Client: The site on cyclic pyranopterin monophosphate synthase mixes exposed hydrophobic side chains with charged and polar ones. A binder has to cover the greasy patch while satisfying neighbours that would otherwise face water. My starting point is a 67-residue minibinder.

Target: MSFTHLDGAGHARMVDVTEKQPTVRAATAAALVRCAPAVVAALRDGAVPKGDVLAVARIAGIQAAKRTPELLPLAHVIGVHGASVDLSITDDGVEITATVRTADRTGVEMEALTAASVAALTIVDMVKGMDKATAIENVRLIAKTGGKSGDWVRES

Starting binder: MTPVEFLLAFLYRHFDAREVRGILRRARKRGVSEEEYAELNANNPGKFFRVLAAALEDYVNDPDDDQ

Predicted starting complex, target first:
Amino acid sequence: MSFTHLDGAGHARMVDVTEKQPTVRAATAAALVRCAPAVVAALRDGAVPKGDVLAVARIAGIQAAKRTPELLPLAHVIGVHGASVDLSITDDGVEITATVRTADRTGVEMEALTAASVAALTIVDMVKGMDKATAIENVRLIAKTGGKSGDWVRES
Amino acid sequence: MTPVEFLLAFLYRHFDAREVRGILRRARKRGVSEEEYAELNANNPGKFFRVLAAALEDYVNDPDDDQ
């Protein structure tokens, strides 16, 4: 951890990251949206009136990855150089996997988590007229690669 | 607002005009052009949403591919 040093008047200085080089980094996060059986059936049949729920959630998640510094005050501003949001309808709801990639000086764990979270919120928003009990569950980091700390994978 | 108008408004709210043009160019490569918006809105708004989602992903993954 680099230590920010103070000038002679005690004023805080910006953390100096000029020694870090951009490197390839990726992170994957997941979420589950729990839905009643009737909502699952509507998702499978394309019967939700507002449009294709999974396509809209994919769009929202990708956009959210790019906007993460606007939402999380301590997240660094970094370039999002790749993003995908994959959604799968299950008997209990929708499983979401968000992967974000960058070539930058910090990782993209929070970008992946934000993408999965906002995709989940979008599903809730689009189906709430059918079932207010639809819930977002188990938002978590699954894996990261790259950076000084190396690779990490969730064990279960 | 129609489904097509709704999604386009979202894009223009969150991306500048150059970025939206890049996204829409990629949608045209995937078979959805502006001439088709009225028909898609009436008959297959799901296709519009799916193609635009893929086009956005293409754009984010390679914004400099303006072919």

Consultant: The structures are computed rather than measured, so read every effect on binding as a prediction.

Client: Estimate whether the binder mutations F49->Y and L56->F improve, impair or maintain binding.

Consultant: They likely impair it. Both sit on helix 4, where F49 lies against the target's G51, D52 and V56, and L56 against its I59 and I62. The mutant has no reliable placement, so I can't tell whether the added hydroxyl or the larger side chain is responsible.

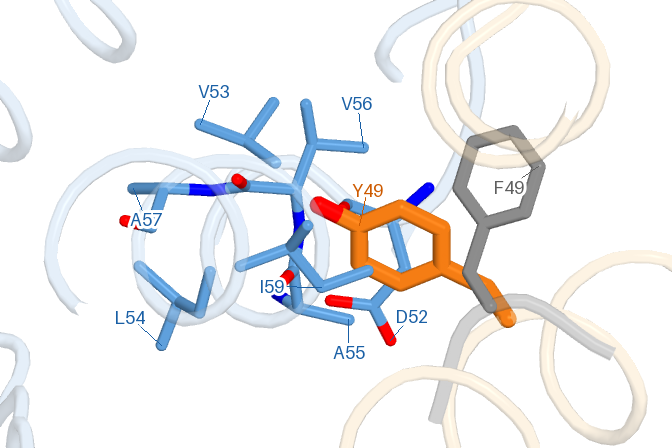
F49->Y overlaid on the earlier pose near target D52, V56 and I59, with the old side chain gray, the new one orange and target residues blue. Each close-up shows one of several predicted models, with close polar atoms joined by dashes; the text follows the consensus of the predictions, so the two can differ.

Client: Is a mutant with L52->A and L56->F expected to keep, gain or lose binding?

Consultant: It's likely to lose binding. The binder's L52 only grazes target I59, but alanine could leave helix 4 less well supported while its neighbour grows. That is conjecture, since the bound arrangement is uncertain.

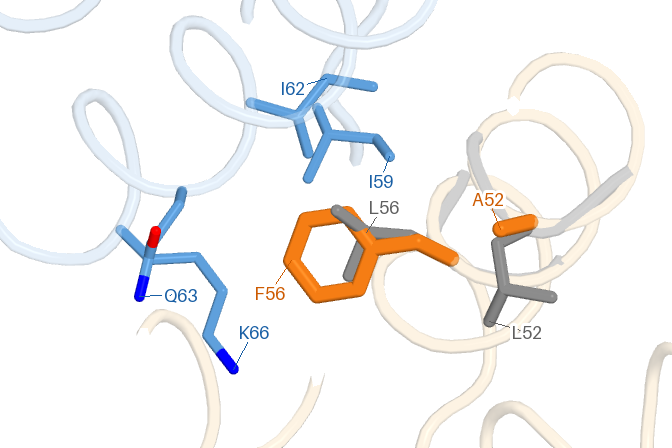
L52->A and L56->F with target I59, I62, Q63 and K66.

Client: Do R50->Y and A53->W compromise binding relative to the running best?

Consultant: Yes, they're predicted to, and no dependable pose emerges. Tyrosine can't reproduce R50's salt bridge to target D52. A53 nestles against the target's A55, R58 and I59, where tryptophan probably lacks room.

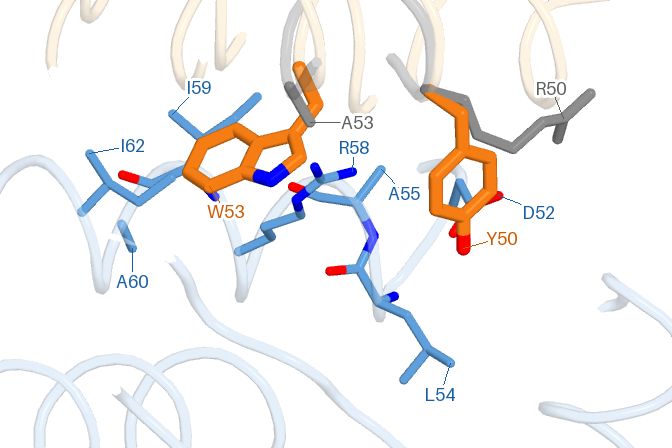
R50->Y and A53->W overlaid on the earlier pose near target D52, A55, R58 and I59.

Client: Can you tell me whether F49->Y with E57->R damages the interface?

Consultant: Yes, binding likely suffers. E57 on helix 4 forms a salt bridge with target R58, so arginine would put like charges together. That is a plausible cause, though the mutant's position is unresolved and the tyrosine may contribute.

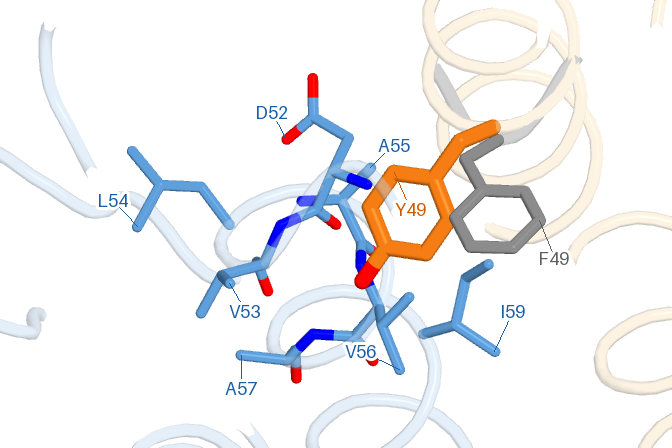
F49->Y overlaid on the earlier pose near target D52, A55 and V56.

Client: Would the binder bind better or worse after V60->N and N61->L?

Consultant: Worse, by prediction, with no convincing fit. On helix 4, V60 touches the target's I62 and G82, while N61 hydrogen-bonds to its R101 and A83 backbone. Exchanging polar and nonpolar character probably mismatches both spots.

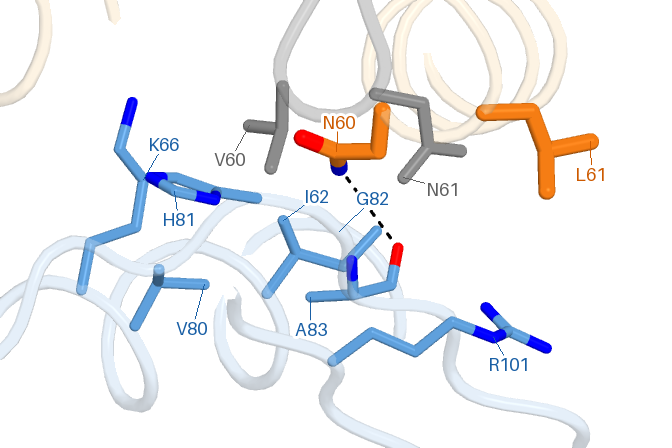
V60->N and N61->L with target I62, G82, A83 and R101.

Client: Is it true that H14->Q and N61->Q would leave binding unaffected?

Consultant: No, predicted binding drops. H14 on helix 1 hydrogen-bonds to target Q63, and N61 to target A83 and R101. Glutamine can form such bonds, but its geometry may not suit these partners. The mutant's placement is too uncertain to check.

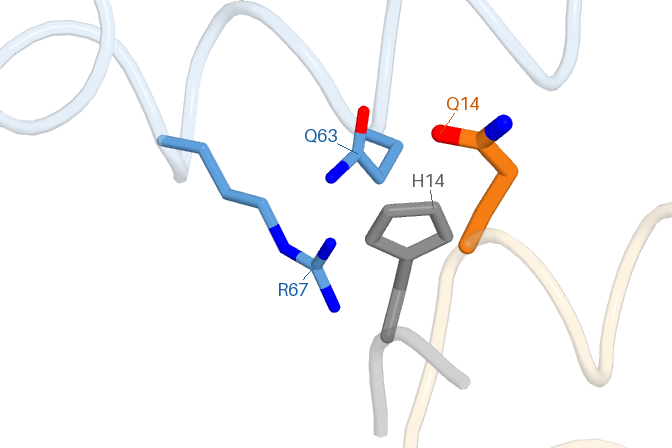
H14->Q with target Q63 and R67.

Client: What's your estimate for L52->I with E57->A: improved, impaired or maintained binding?

Consultant: Likely impaired, with no trustworthy pose. Alanine gives up E57's salt bridge to target R58 and offers less surface to target I62 and S84. Isoleucine, branched close to the backbone, may also suit the helix less than leucine.

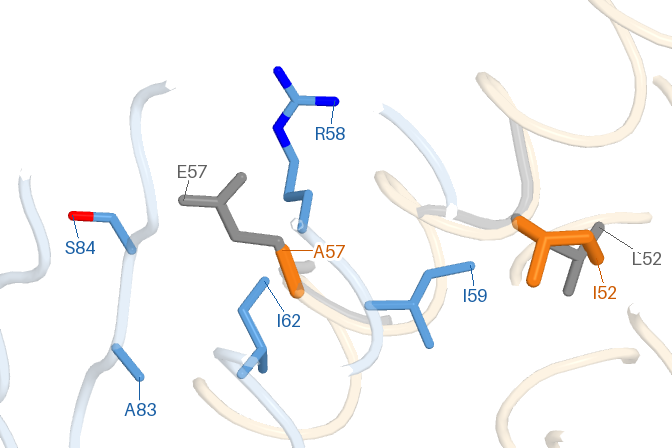
L52->I and E57->A with target R58, I59, I62 and S84.

Client: Should I expect F10->L with A54->Y to keep, gain or lose binding?

Consultant: Expect a loss. F10 on helix 1 covers target I59 and Q63, while A54 on helix 4 just brushes target R58. Leucine may cover less, or tyrosine may crowd the edge; without a settled pose, either is possible.

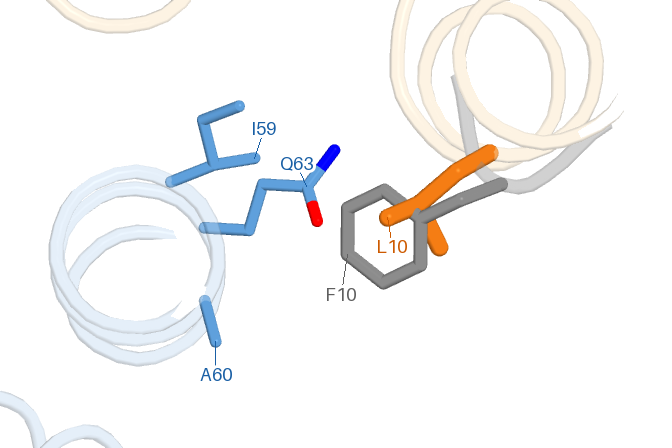
F10->L with target I59, A60 and Q63.

Client: Does F6->E with L56->F compromise binding?

Consultant: No, it's a predicted improvement and becomes the running best. F56 keeps leucine's contacts with target I59 and I62 and adds Q63. Binder P3 now meets target K50, while binder A53 loses target R58. Position 6 on helix 1 has no lasting target contact, yet L56->F loses with other partners, so the ring alone can't take the credit.

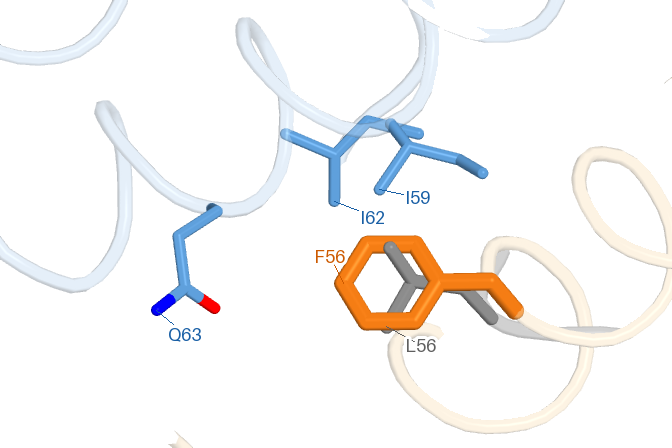
L56->F with target I59, I62 and Q63.

Client: Would E34->I with F49->Y damage the interface?

Consultant: No, it likely benefits binding, and both carry forward. Position 34 on helix 3 stays off the interface, and Y49 retains only target V56. Elsewhere, binder E19 gains a salt bridge to target K66, H14 a backbone hydrogen bond to target Q63, and L52 packing against target I59. Binder L7 and F56 lose I59, and P3 loses target K50. Since Y49 with F56 fares worse on the starting sequence, their surroundings seem to matter.

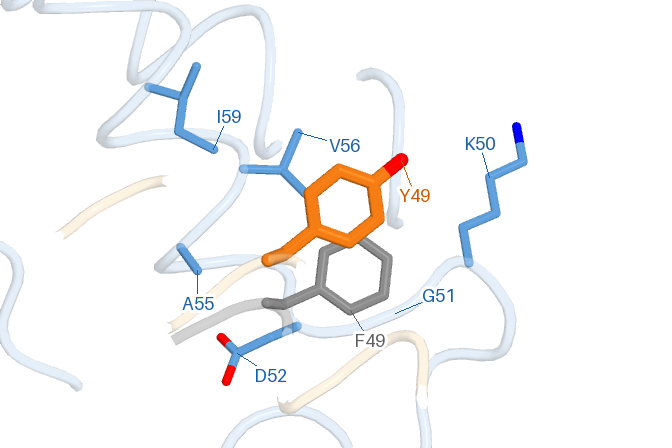
F49->Y with target G51, D52 and V56.

Client: Is binding better or worse after F15->Y and R50->E?

Consultant: Far worse, the prediction says, with no credible placement. Glutamate replaces R50's attraction to target D52 with likely repulsion. F15, in a binder loop, rests on target Q63, and the added hydroxyl could hurt too.

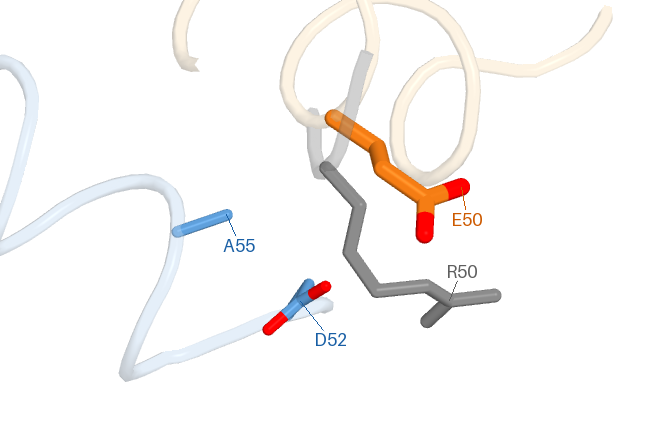
R50->E with target D52 and A55.

Client: Would F15->E and L52->K leave binding unaffected?

Consultant: No, expected binding falls sharply. F15 lies against target Q63 and L52 against target I59. Both become charged, and burying charge is costly, which may explain why the mutant finds no clear pose.

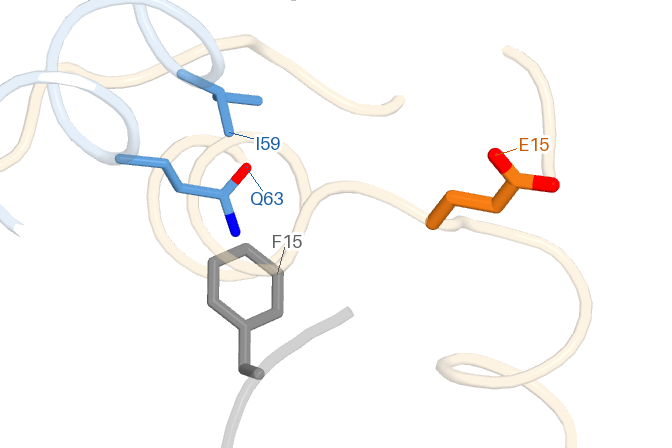
F15->E overlaid on the earlier pose near target I59 and Q63.

Client: Estimate the effect of H14->R with D64->N.

Consultant: It likely improves binding, and both join the running best. R14 keeps histidine's backbone hydrogen bonds with target Q63 and R67, and binder loop position 64 has no consistent contact before or after. The contacts don't explain this gain.

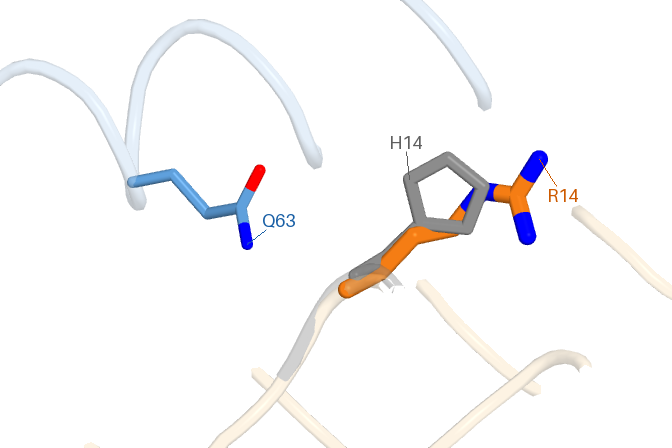
H14->R with target Q63.

Client: Is E19->L with F56->D expected to keep, gain or lose binding?

Consultant: Likely to lose a great deal. Leucine removes the salt bridge from helix 2 to target K66, while aspartate puts a charge where the ring covers target I62, Q63 and K66. Either could account for the lack of a reliable pose.

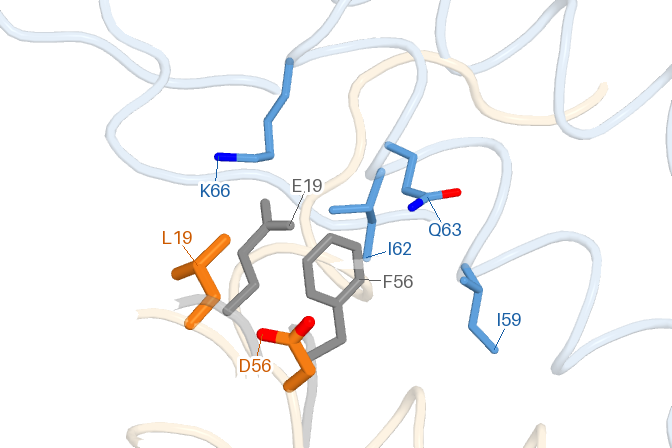
E19->L and F56->D overlaid on the earlier pose near target I62, Q63 and K66.

Client: Do K47->A and A54->D compromise binding relative to the running best?

Consultant: No, modelled binding improves, and both helix 4 mutations stay. Where alanine only skims target R58, D54 forms a salt bridge, giving that arginine another acidic partner beside binder E57. This is the likeliest reason, though position 47, without persistent target contact, could help indirectly.

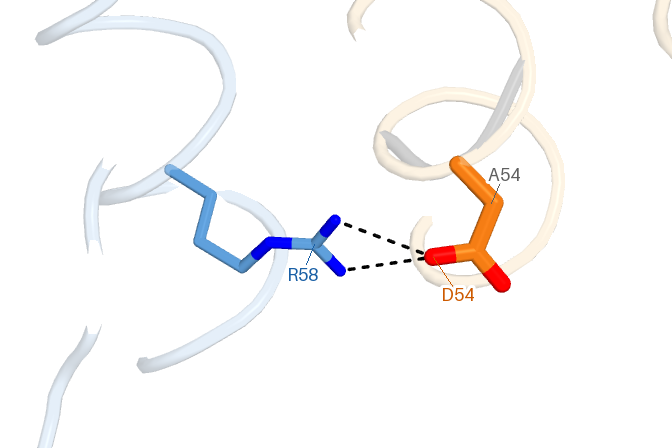
A54->D with target R58.

Client: Can you say whether G46->S with L52->W damages the interface?

Consultant: Yes, binding likely suffers badly. Position 46 on helix 4 still just grazes target D52, and W52 meets target I59 as leucine does. The contacts leave the loss unexplained, though the extra bulk might strain the binder's own packing.

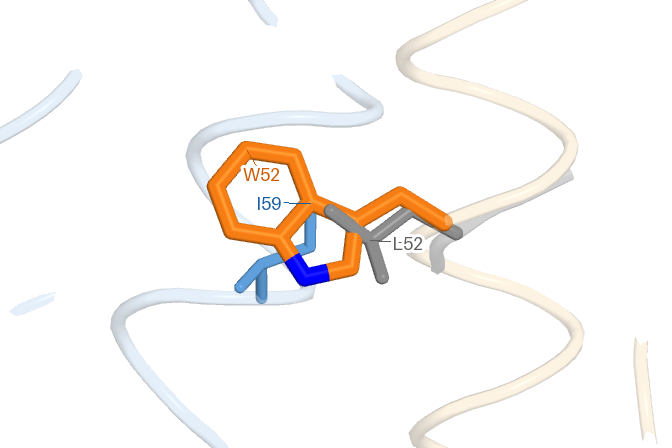
L52->W with target I59.

Client: Would it bind better or worse with E19->D and N61->F?

Consultant: Much worse, by prediction, and its position is unresolved. The shorter aspartate may struggle to reach target K66. N61 sits against target G82 and hydrogen-bonds to the target's A83 backbone, a bond phenylalanine's side chain can't make.

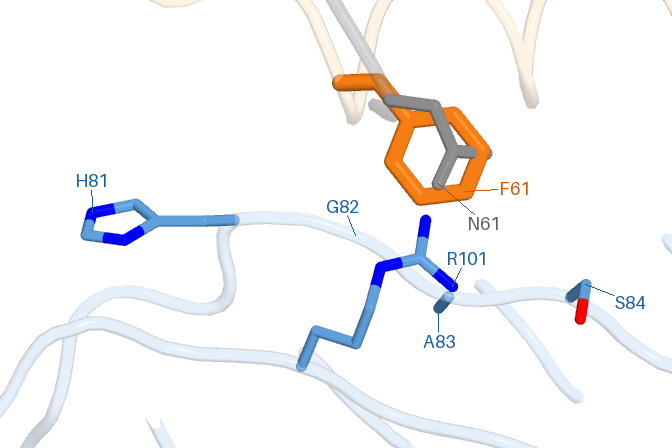
N61->F with target G82, A83 and R101.

Client: Is it true that F15->Y with G46->A would leave binding unchanged?

Consultant: No, computed binding drops steeply. Whereas F15 presses on target Q63, Y15 only brushes it and target I59, and binder R14 loses its backbone hydrogen bond to Q63. Position 46 stays marginal to target D52. The hydroxyl may disturb the loop, or glycine may be needed at 46; neither mutation is isolated.

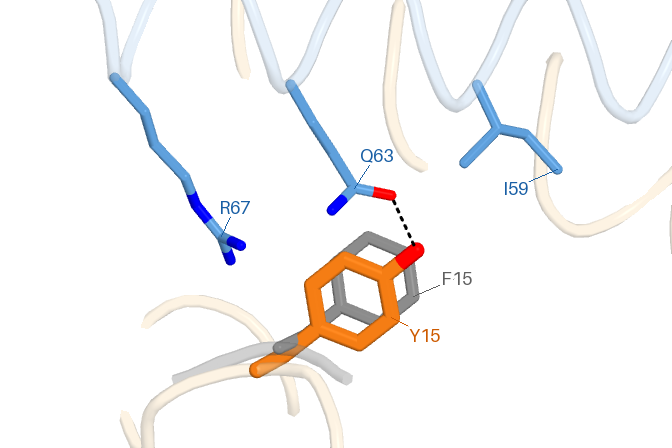
F15->Y with target I59, Q63 and R67.

Client: Would you estimate that R13->A with R26->H improves, impairs or maintains binding?

Consultant: It likely improves it, so both are kept. Neither position, on helices 1 and 2 respectively, holds a target contact before or after, so the contacts offer no explanation. Shedding positive charge might help near a site rich in lysine and arginine.

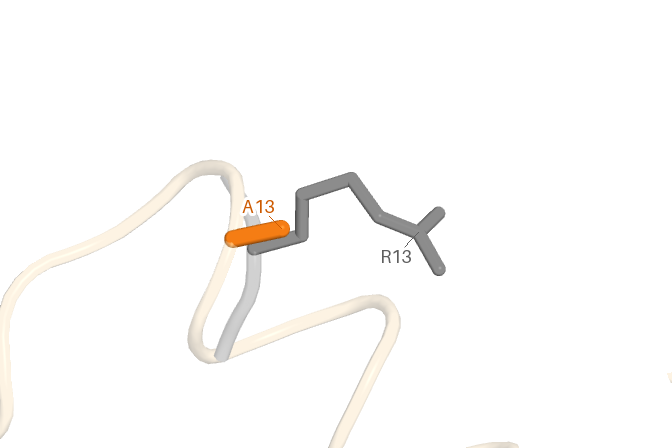
R13->A, with no target residue close enough to draw.

Client: Which design comes out best overall?

Consultant: The one carrying F6->E, R13->A, H14->R, R26->H, E34->I, K47->A, F49->Y, A54->D, L56->F and D64->N. It's predicted to bind far better than the start, with a confidently modelled interface.

Final binder: MTPVEELLAFLYARFDAREVRGILRHARKRGVSIEEYAELNANNPGAFYRVLADAFEDYVNDPNDDQ

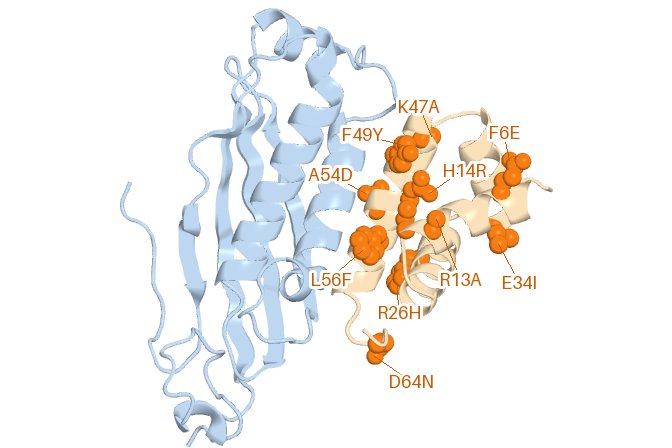
The final complex, target pale blue and binder pale orange, with side chains that differ from the start as orange spheres.

Client: So what does this target want from a binder?

Consultant: The predictions favor a hydrophobic face on helix 4, with Y49 on target V56, L52 on target I59, and F56 and V60 on target I62. A small A53 fits against target A55, R58 and I59, and the binder's F15 also ends up covering I59.

Around that centre, they favor complementary charges: R50 for target D52, D54 and E57 for target R58, and E19 for target K66. The binder's N61 offers a short amide to the target's A83 backbone and R101, while R14 makes backbone hydrogen bonds with target Q63 and R67.

They disfavor mutants that reverse the charge at binder position 50 or 57, put charge at 15, 52 or 56, add tryptophan at 52 or 53, or replace F15, G46 or N61. Because the mutations come in pairs, each of these preferences is an inference, and a substitution that loses in one setting can belong to a better design in another.